Designing a minibinder against a GyrI-like protein

How does a small helical protein grip a surface that is both oily and charged? On this target, a GyrI-like domain-containing protein from a Chloroflexia bacterium, aromatic and aliphatic side chains lie beside acids, bases and polar loops. A binder must cover the oily parts without stranding polar groups away from water.

Target sequence: MTDRDQGFRVETREPTWLTGIAITGPFDIAESRTLDAWEDLAAREPSLPESLDREEWLSACHIRETELTCYVGMTSASAAVDLPDDLISIQIPRHEYLVAHHHGTRDELGNLYAAMFAWLQRHEREVNREILWIERYGVPFGRDAELDMEIWLPLR

Starting binder: ERDERDERRSERRARIRIMLEFFKSPWAWIFYFLFFYDEGVDFEEVAEIYKEVKEEEREEERERR

This is the structural model for those sequences.
């Protein structure tokens, strides 16, 4: 168990804008729809504003008791304007996060999430449910790709 | 006292295993962790059981071949 929190860090993220697709629904349906959104955005990427950071893709999610809302897209320093009707831009506020890195399949992410929550218990910290939790990627990915990404859990 | 402790541990682990059977998505696991983060959840034990279940799945796949 202790080897699961090697490389975990606490880090403050400065504010950024996130431009992309909003998805709301039950957890399993929303997760599948975020994968569809990644593919759609990757295909459209050449036509999107140049201000978007093509090397920082996020799934940023807010959990409620019956569903979650996810924003899937790319970040930028300022709000994107003149967007297609199916895209929105939201601001991710300055906040402190527990950060962990994942190499592996998407099915294996549960192991990492469990280790992060074990870390929270040992350090008497809690997730701030009012702030979006983030999965951060350097490039868009396919459904079956081996992931190289980070999980950012907002701290209370 | 030991029999009671072992029985409680066995029951807890069985509940976690049942939940793993219904929560195949890692995001469903985040939901579980956030709402059951409170007392009584040992997340190190959850991580152990998660490993056990994934190893059992790999072994079953290998045995089918």

All structures and binding effects here are computed, not measured. Each step changes the parent sequence, the best design so far, and is compared with it.

Step 1. Binder Phe31, in helix 2, rests against target Phe27 and Glu65. What does the smaller side chain of F31L do?

Result: The change is predicted to be neutral. Leucine keeps target Phe27 and trades Glu65 for Ile63 and Leu68, apparently an even exchange.

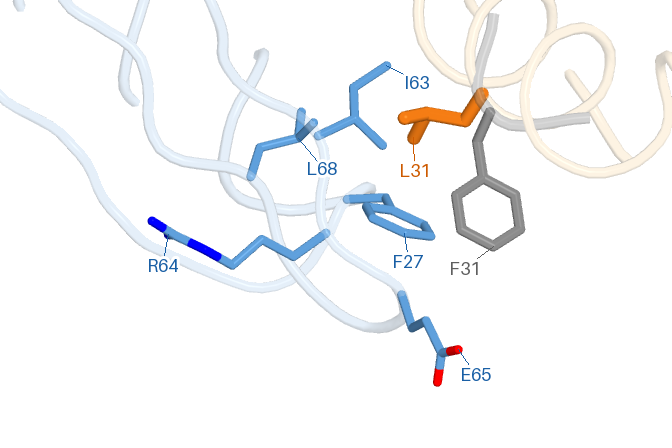
F31L beside target Phe27, Ile63, Glu65 and Leu68, with the old side chain gray, the new one orange and target residues blue. These views use one predicted model apiece and draw its polar contacts as dashes; the discussion ignores those that don't recur across predictions.

Step 2. Does the branched shape of F31I behave differently between target Phe27 and Glu65?

Result: Predicted binding is about the same. Isoleucine touches target Phe27 and Ile63, suggesting that the exact hydrophobic shape matters little here.

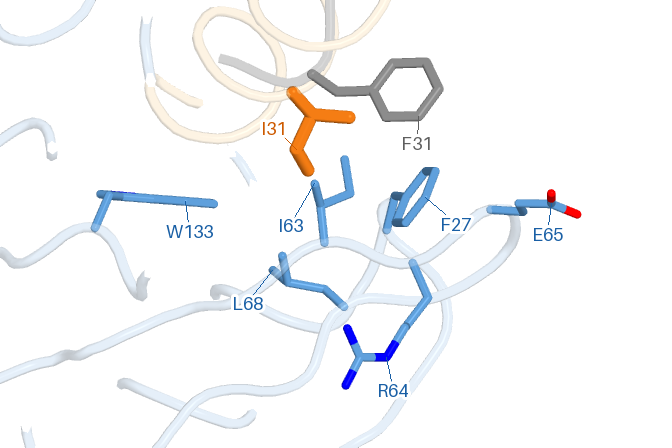
F31I with target Phe27, Ile63 and Glu65.

Step 3. Binder Ser25, in the loop before helix 2, hydrogen-bonds to target Glu31. What follows when S25D puts an acid there?

Result: The prediction is neutral, but the pose is too uncertain to interpret. The parent stays.

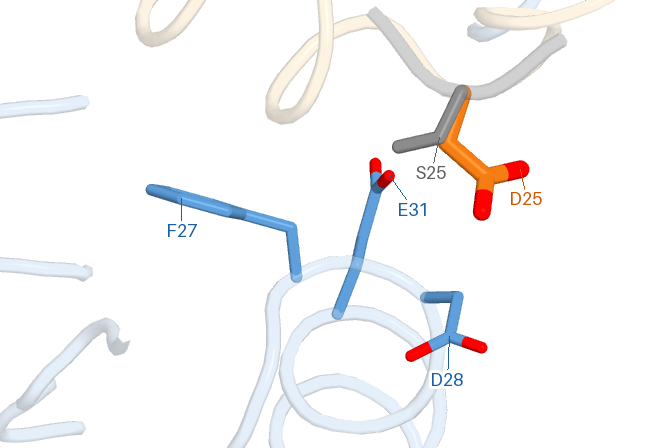
S25D with target Phe27, Asp28 and Glu31.

Step 4. F31W enlarges the ring by target Phe27 and Glu65, and V41Y changes a loop residue whose backbone bonds to target Gln121. What does the added bulk do?

Result: Predicted affinity holds level. Trp31 meets target Phe27 and Ile63, while Tyr41 keeps the backbone bond, which needs no particular side chain.

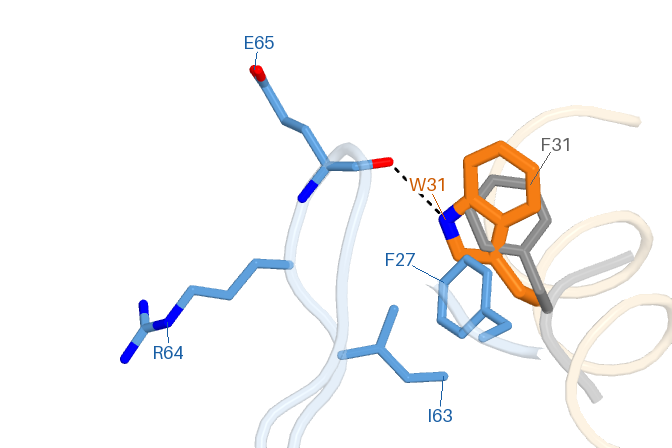
F31W with target Phe27, Ile63 and Glu65.

Step 5. How does a polar amide, F31Q, fare in place of the ring touching target Phe27 and Glu65?

Result: This is a large predicted gain, and it becomes the parent. Glutamine lies against target Phe27, Ile63 and Glu65 and hydrogen-bonds to the backbone of Arg64 and Glu65. It probably satisfies loop groups that the hydrophobic residues leave unpaired.

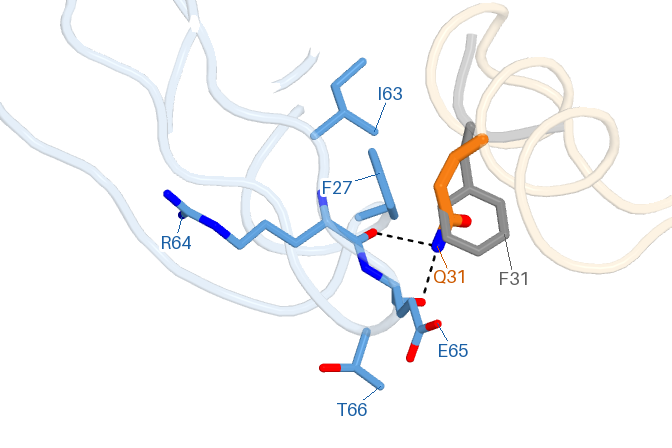
F31Q with target Phe27, Ile63, Arg64 and Glu65.

Step 6. Binder Ala28 touches target Phe27, and binder Phe43, in helix 3, covers target Phe117, Ala118 and Gln121. What happens with A28G and F43M?

Result: Predicted binding is much weaker. Gly28 loses its contact, while Met43 keeps the same partners. Glycine may loosen the helix, or methionine may fit less well than a ring.

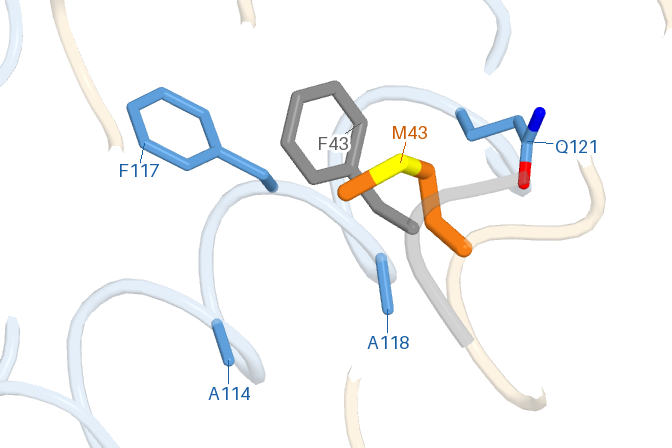
F43M with target Phe117, Ala118 and Gln121.

Step 7. Binder Pro26 begins helix 2, against target Gly110 and Tyr113. Can P26V fill the same role?

Result: The change is expected to reduce affinity. Valine keeps both partners, but binder Trp27 loses target Tyr113. Proline's rigidity may help position the helix's first turn.

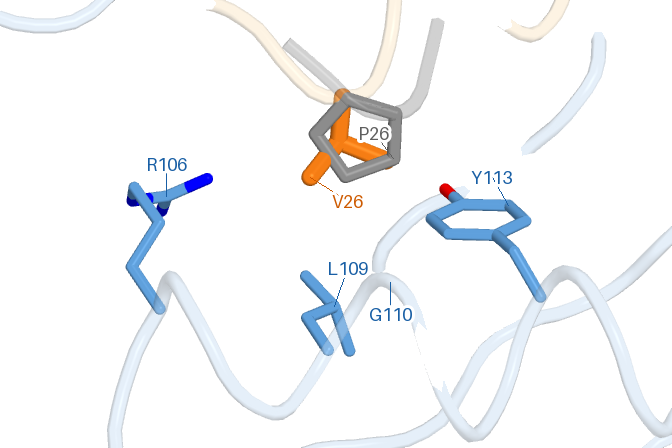
P26V with target Gly110 and Tyr113.

Step 8. F43Q makes the residue over target Phe117, Ala118 and Gln121 polar, and K51L replaces a lysine grazing target Asn111. How does the pair do?

Result: It brings a large predicted loss, with no reliable pose. An amide may cover this largely nonpolar patch poorly, though either change could be responsible.

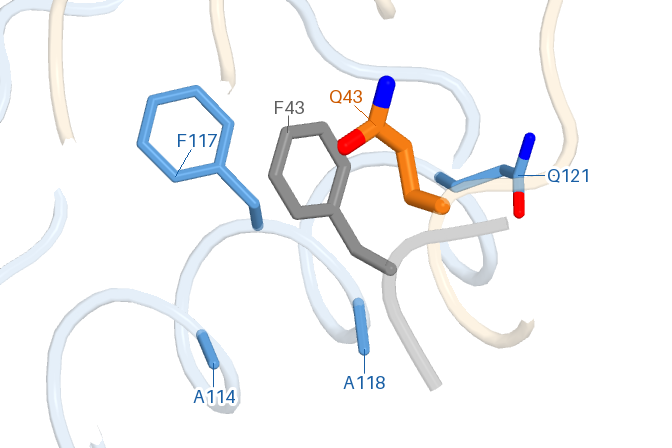
F43Q with target Phe117, Ala118 and Gln121.

Step 9. Binder Ile30 nestles against target Tyr113, Phe117 and Trp133. What does the hydroxyl of I30T bring?

Result: The change is predicted to be deleterious. Threonine touches target Ile63 and Trp133 but leaves Tyr113 and Phe117, and is probably too small and polar for this aromatic cluster.

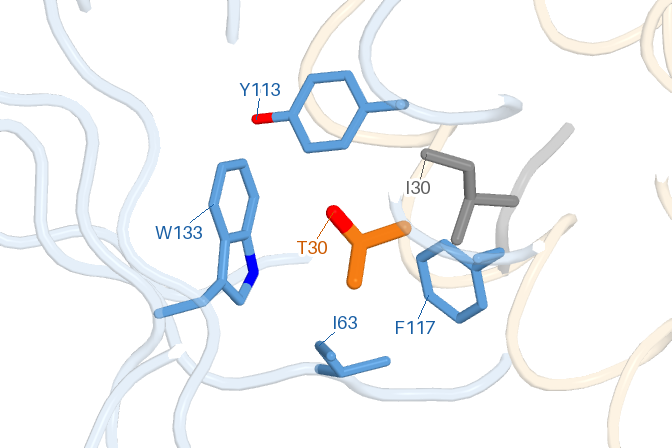
I30T with target Ile63, Tyr113, Phe117 and Trp133.

Step 10. Binder Leu34 leans on target Phe117, and binder Lys51 brushes target Asn111. What do L34V and K51I do together?

Result: Predicted binding is far weaker. Val34 reaches target Ile63, Phe117 and Arg129, and Ile51 remains peripheral. The contacts offer no clear explanation, although both new residues favor helices less.

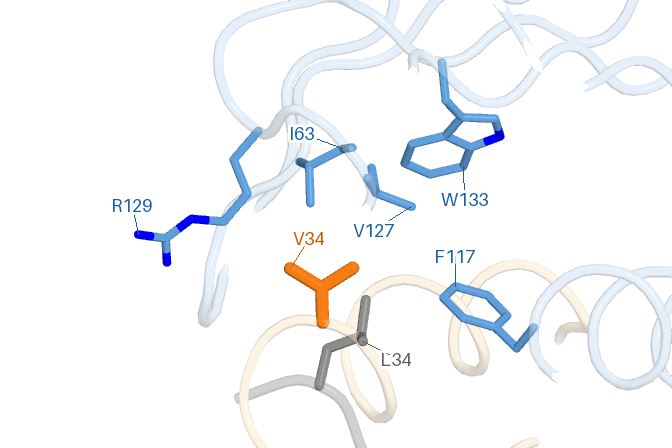
L34V with target Ile63, Phe117 and Arg129.

Step 11. Binder Trp27 touches target Phe27, Ile63, Tyr113 and Trp133 and hydrogen-bonds to Glu135, while binder Gln31 holds the target loop's backbone. What if both become basic, with W27R and Q31K?

Result: The pair is predicted to be neutral and is not kept. Arg27 forms salt bridges with target Glu31 and Glu135 but nears the like charge of Arg106. Lys31 keeps the backbone bond to target Glu65 but not Arg64. These effects may cancel.

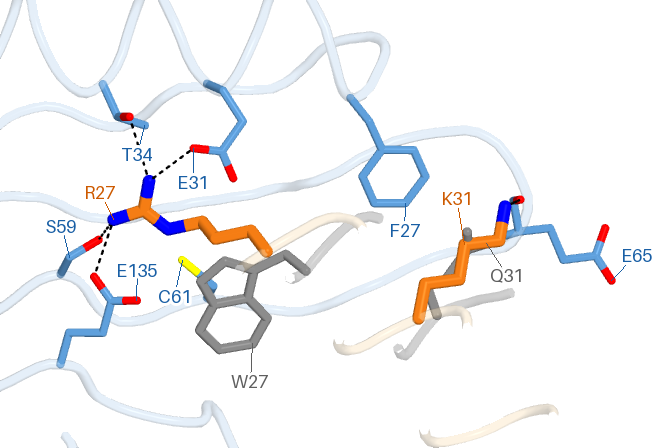
W27R and Q31K with target Phe27, Glu31, Glu65 and Glu135.

Step 12. F43Y adds a hydroxyl to the ring over target Phe117, Ala118 and Gln121, and A47R lengthens a residue just reaching target Ala114. What is the effect?

Result: Affinity is expected to fall sharply. Tyr43 keeps its partners, and Arg47 meets target Ala114 and Ala115. Either polar group may be costly against this nonpolar helix face.

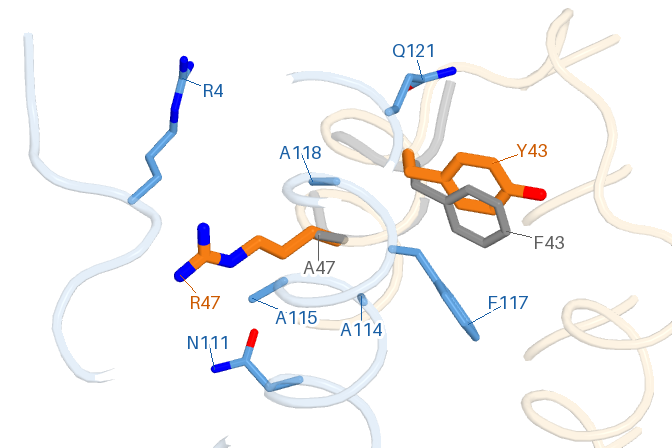
F43Y and A47R with target Ala114, Ala115, Phe117 and Ala118.

Step 13. Binder Gln31 touches target Phe27 and Ile63 and bonds to the backbone of Arg64 and Glu65. What happens when Q31G removes its side chain?

Result: There is a predicted loss. Glycine only skims target Phe27 and Ile63 and lacks the hydrogen bonds, suggesting that glutamine offers more than relief from phenylalanine's bulk.

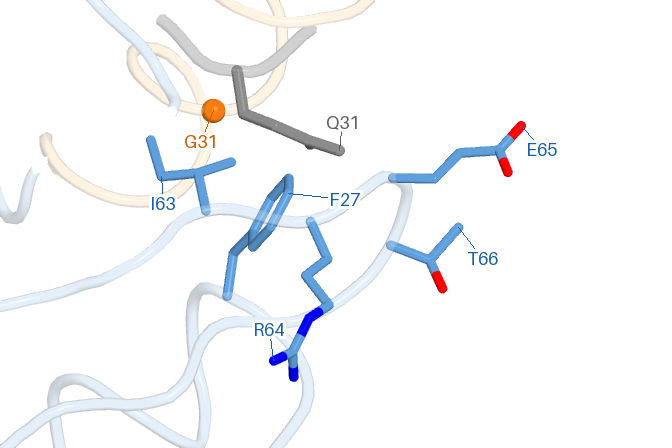
Q31G with target Phe27, Ile63, Arg64 and Glu65.

Step 14. Binder Phe35 lies against target Arg64, Glu65 and Arg129. How does F35D fare there?

Result: The change is predicted to be beneficial and joins the parent. The pose shifts, and binder Phe33 gains target Tyr113 and Ala114. Asp35 has no lasting contact, so the cause is unclear, though an acid may suit the nearby arginines.

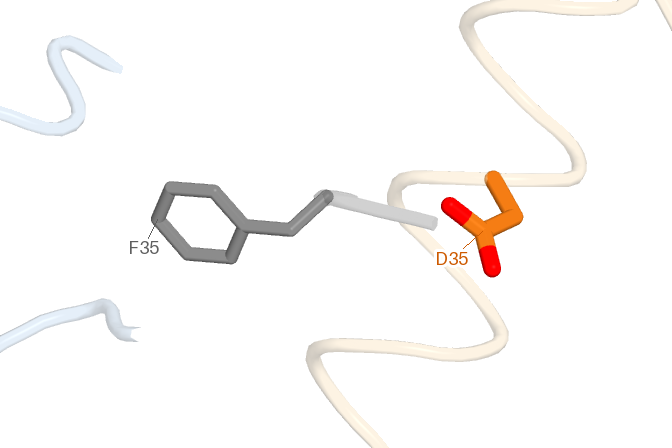
F35D, with the old binder laid onto the new pose and no target residue close enough to draw.

Step 15. Binder Phe33 covers target Tyr113, Ala114 and Phe117. Binder Tyr50 touches target Gly110 and Asn111 and bonds to the backbone of Asp107. What comes of F33W with Y50S?

Result: Predicted binding is weaker. Trp33 retains only target Phe117, and Ser50 only bonds to Asn111. Reduced coverage of the target helix at either position could explain it.

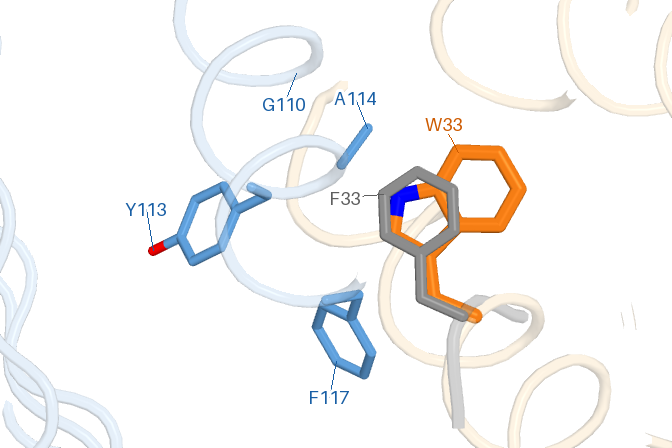
F33W with target Tyr113, Ala114 and Phe117.

Step 16. Binder Phe23 touches target Asp28, and binder Lys54 forms a salt bridge with target Asp107. What do F23W and K54E do?

Result: They are expected to reduce affinity. Trp23 keeps its partner, but Glu54 puts acid near acid and loses the bridge. That is a plausible cause, though not an isolated one.

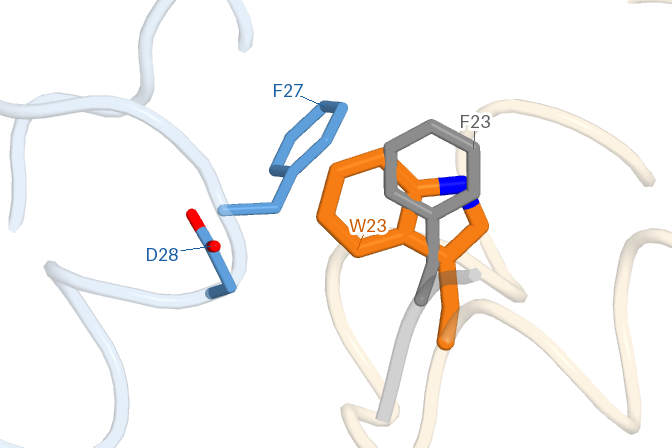
F23W with target Phe27 and Asp28.

Step 17. Binder Ser25 now grazes target Glu31, and binder Trp27 sits among target Phe27, Glu31, Cys61, Leu68 and Trp133. How do S25T and W27K fare?

Result: The pair gives a predicted gain and enters the parent. In a shifted pose, Thr25 hydrogen-bonds to target Glu31. Lys27 runs along target Phe27, Cys61, Ile63 and Leu68 and forms salt bridges with Glu31 and Glu135. An oily stem with a charged tip seems to suit this pocket, but the two changes share the credit.

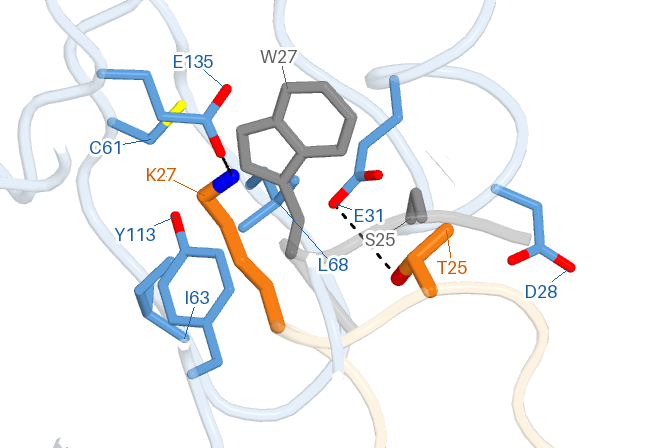
S25T and W27K with target Glu31, Cys61, Ile63, Leu68 and Glu135.

Step 18. Binder Ala28 touches target Phe27, while binder Lys54 now scarcely reaches target Asp107. What follows from A28G with K54N?

Result: The predicted loss is large. Both contacts fade, the pose moves, and binder Lys27 leaves target Phe27 and Ile63. Glycine again accompanies a steep drop, perhaps by loosening helix 2, but it is never tested alone.

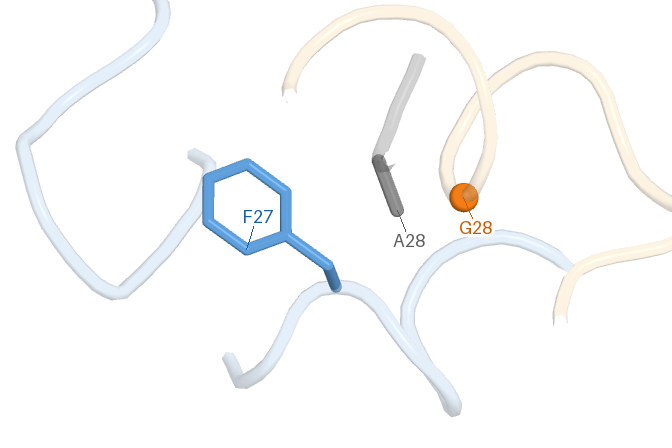
A28G with target Phe27.

Step 19. Binder Ile30 again meets target Tyr113, Phe117 and Trp133. What does I30T do in this parent?

Result: It is predicted to be strongly deleterious. The pose shifts, and threonine again gives up target Tyr113 and Phe117, touching Ile63 and Trp133. The repeat supports a need for nonpolar bulk here.

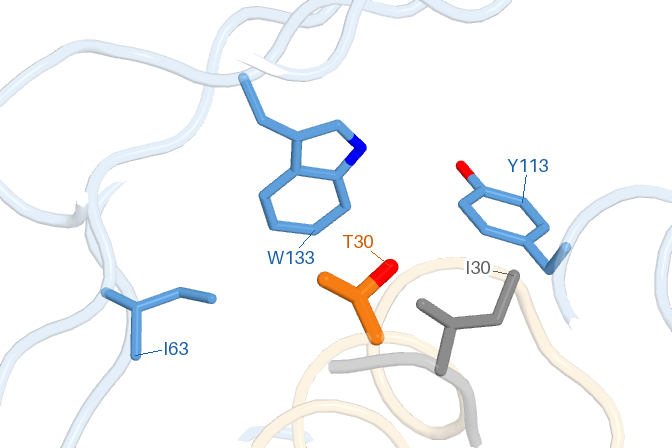
I30T with target Ile63, Tyr113 and Trp133, with the old binder laid onto the new pose.

The best design comes from step 17 and carries S25T, W27K, F31Q and F35D. Its predicted binding is much stronger than the start's, and its modelled interface is confident.

Final binder: ERDERDERRSERRARIRIMLEFFKTPKAWIQYFLDFYDEGVDFEEVAEIYKEVKEEEREEERERR

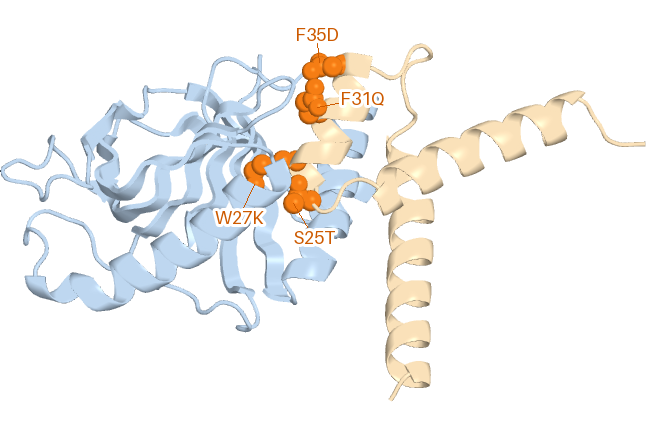
The final complex, target pale blue and binder pale orange, with side chains that differ from the start as orange spheres.

What, then, does this target want? The predictions favor a nonpolar core: binder Pro26 against target Gly110 and Tyr113, and binder Ile30 in the aromatic cluster. Paired changes suggest, less firmly, keeping binder Ala28, Leu34, Phe43, Ala47 and Tyr50.

Beside that core, they favor well-matched polar groups. The clearest is binder Gln31, bonding to the target backbone at Glu65. Binder Thr25 and Lys27 together engage target Glu31 and Glu135, and binder Asp35 pairs with target Arg129 in the final model.

They disfavor threonine at binder position 30, valine at 26 and glycine at 31. Glycine at 28, replacements for Phe43 and an acid facing target Asp107 also look risky, although each is seen only alongside another change.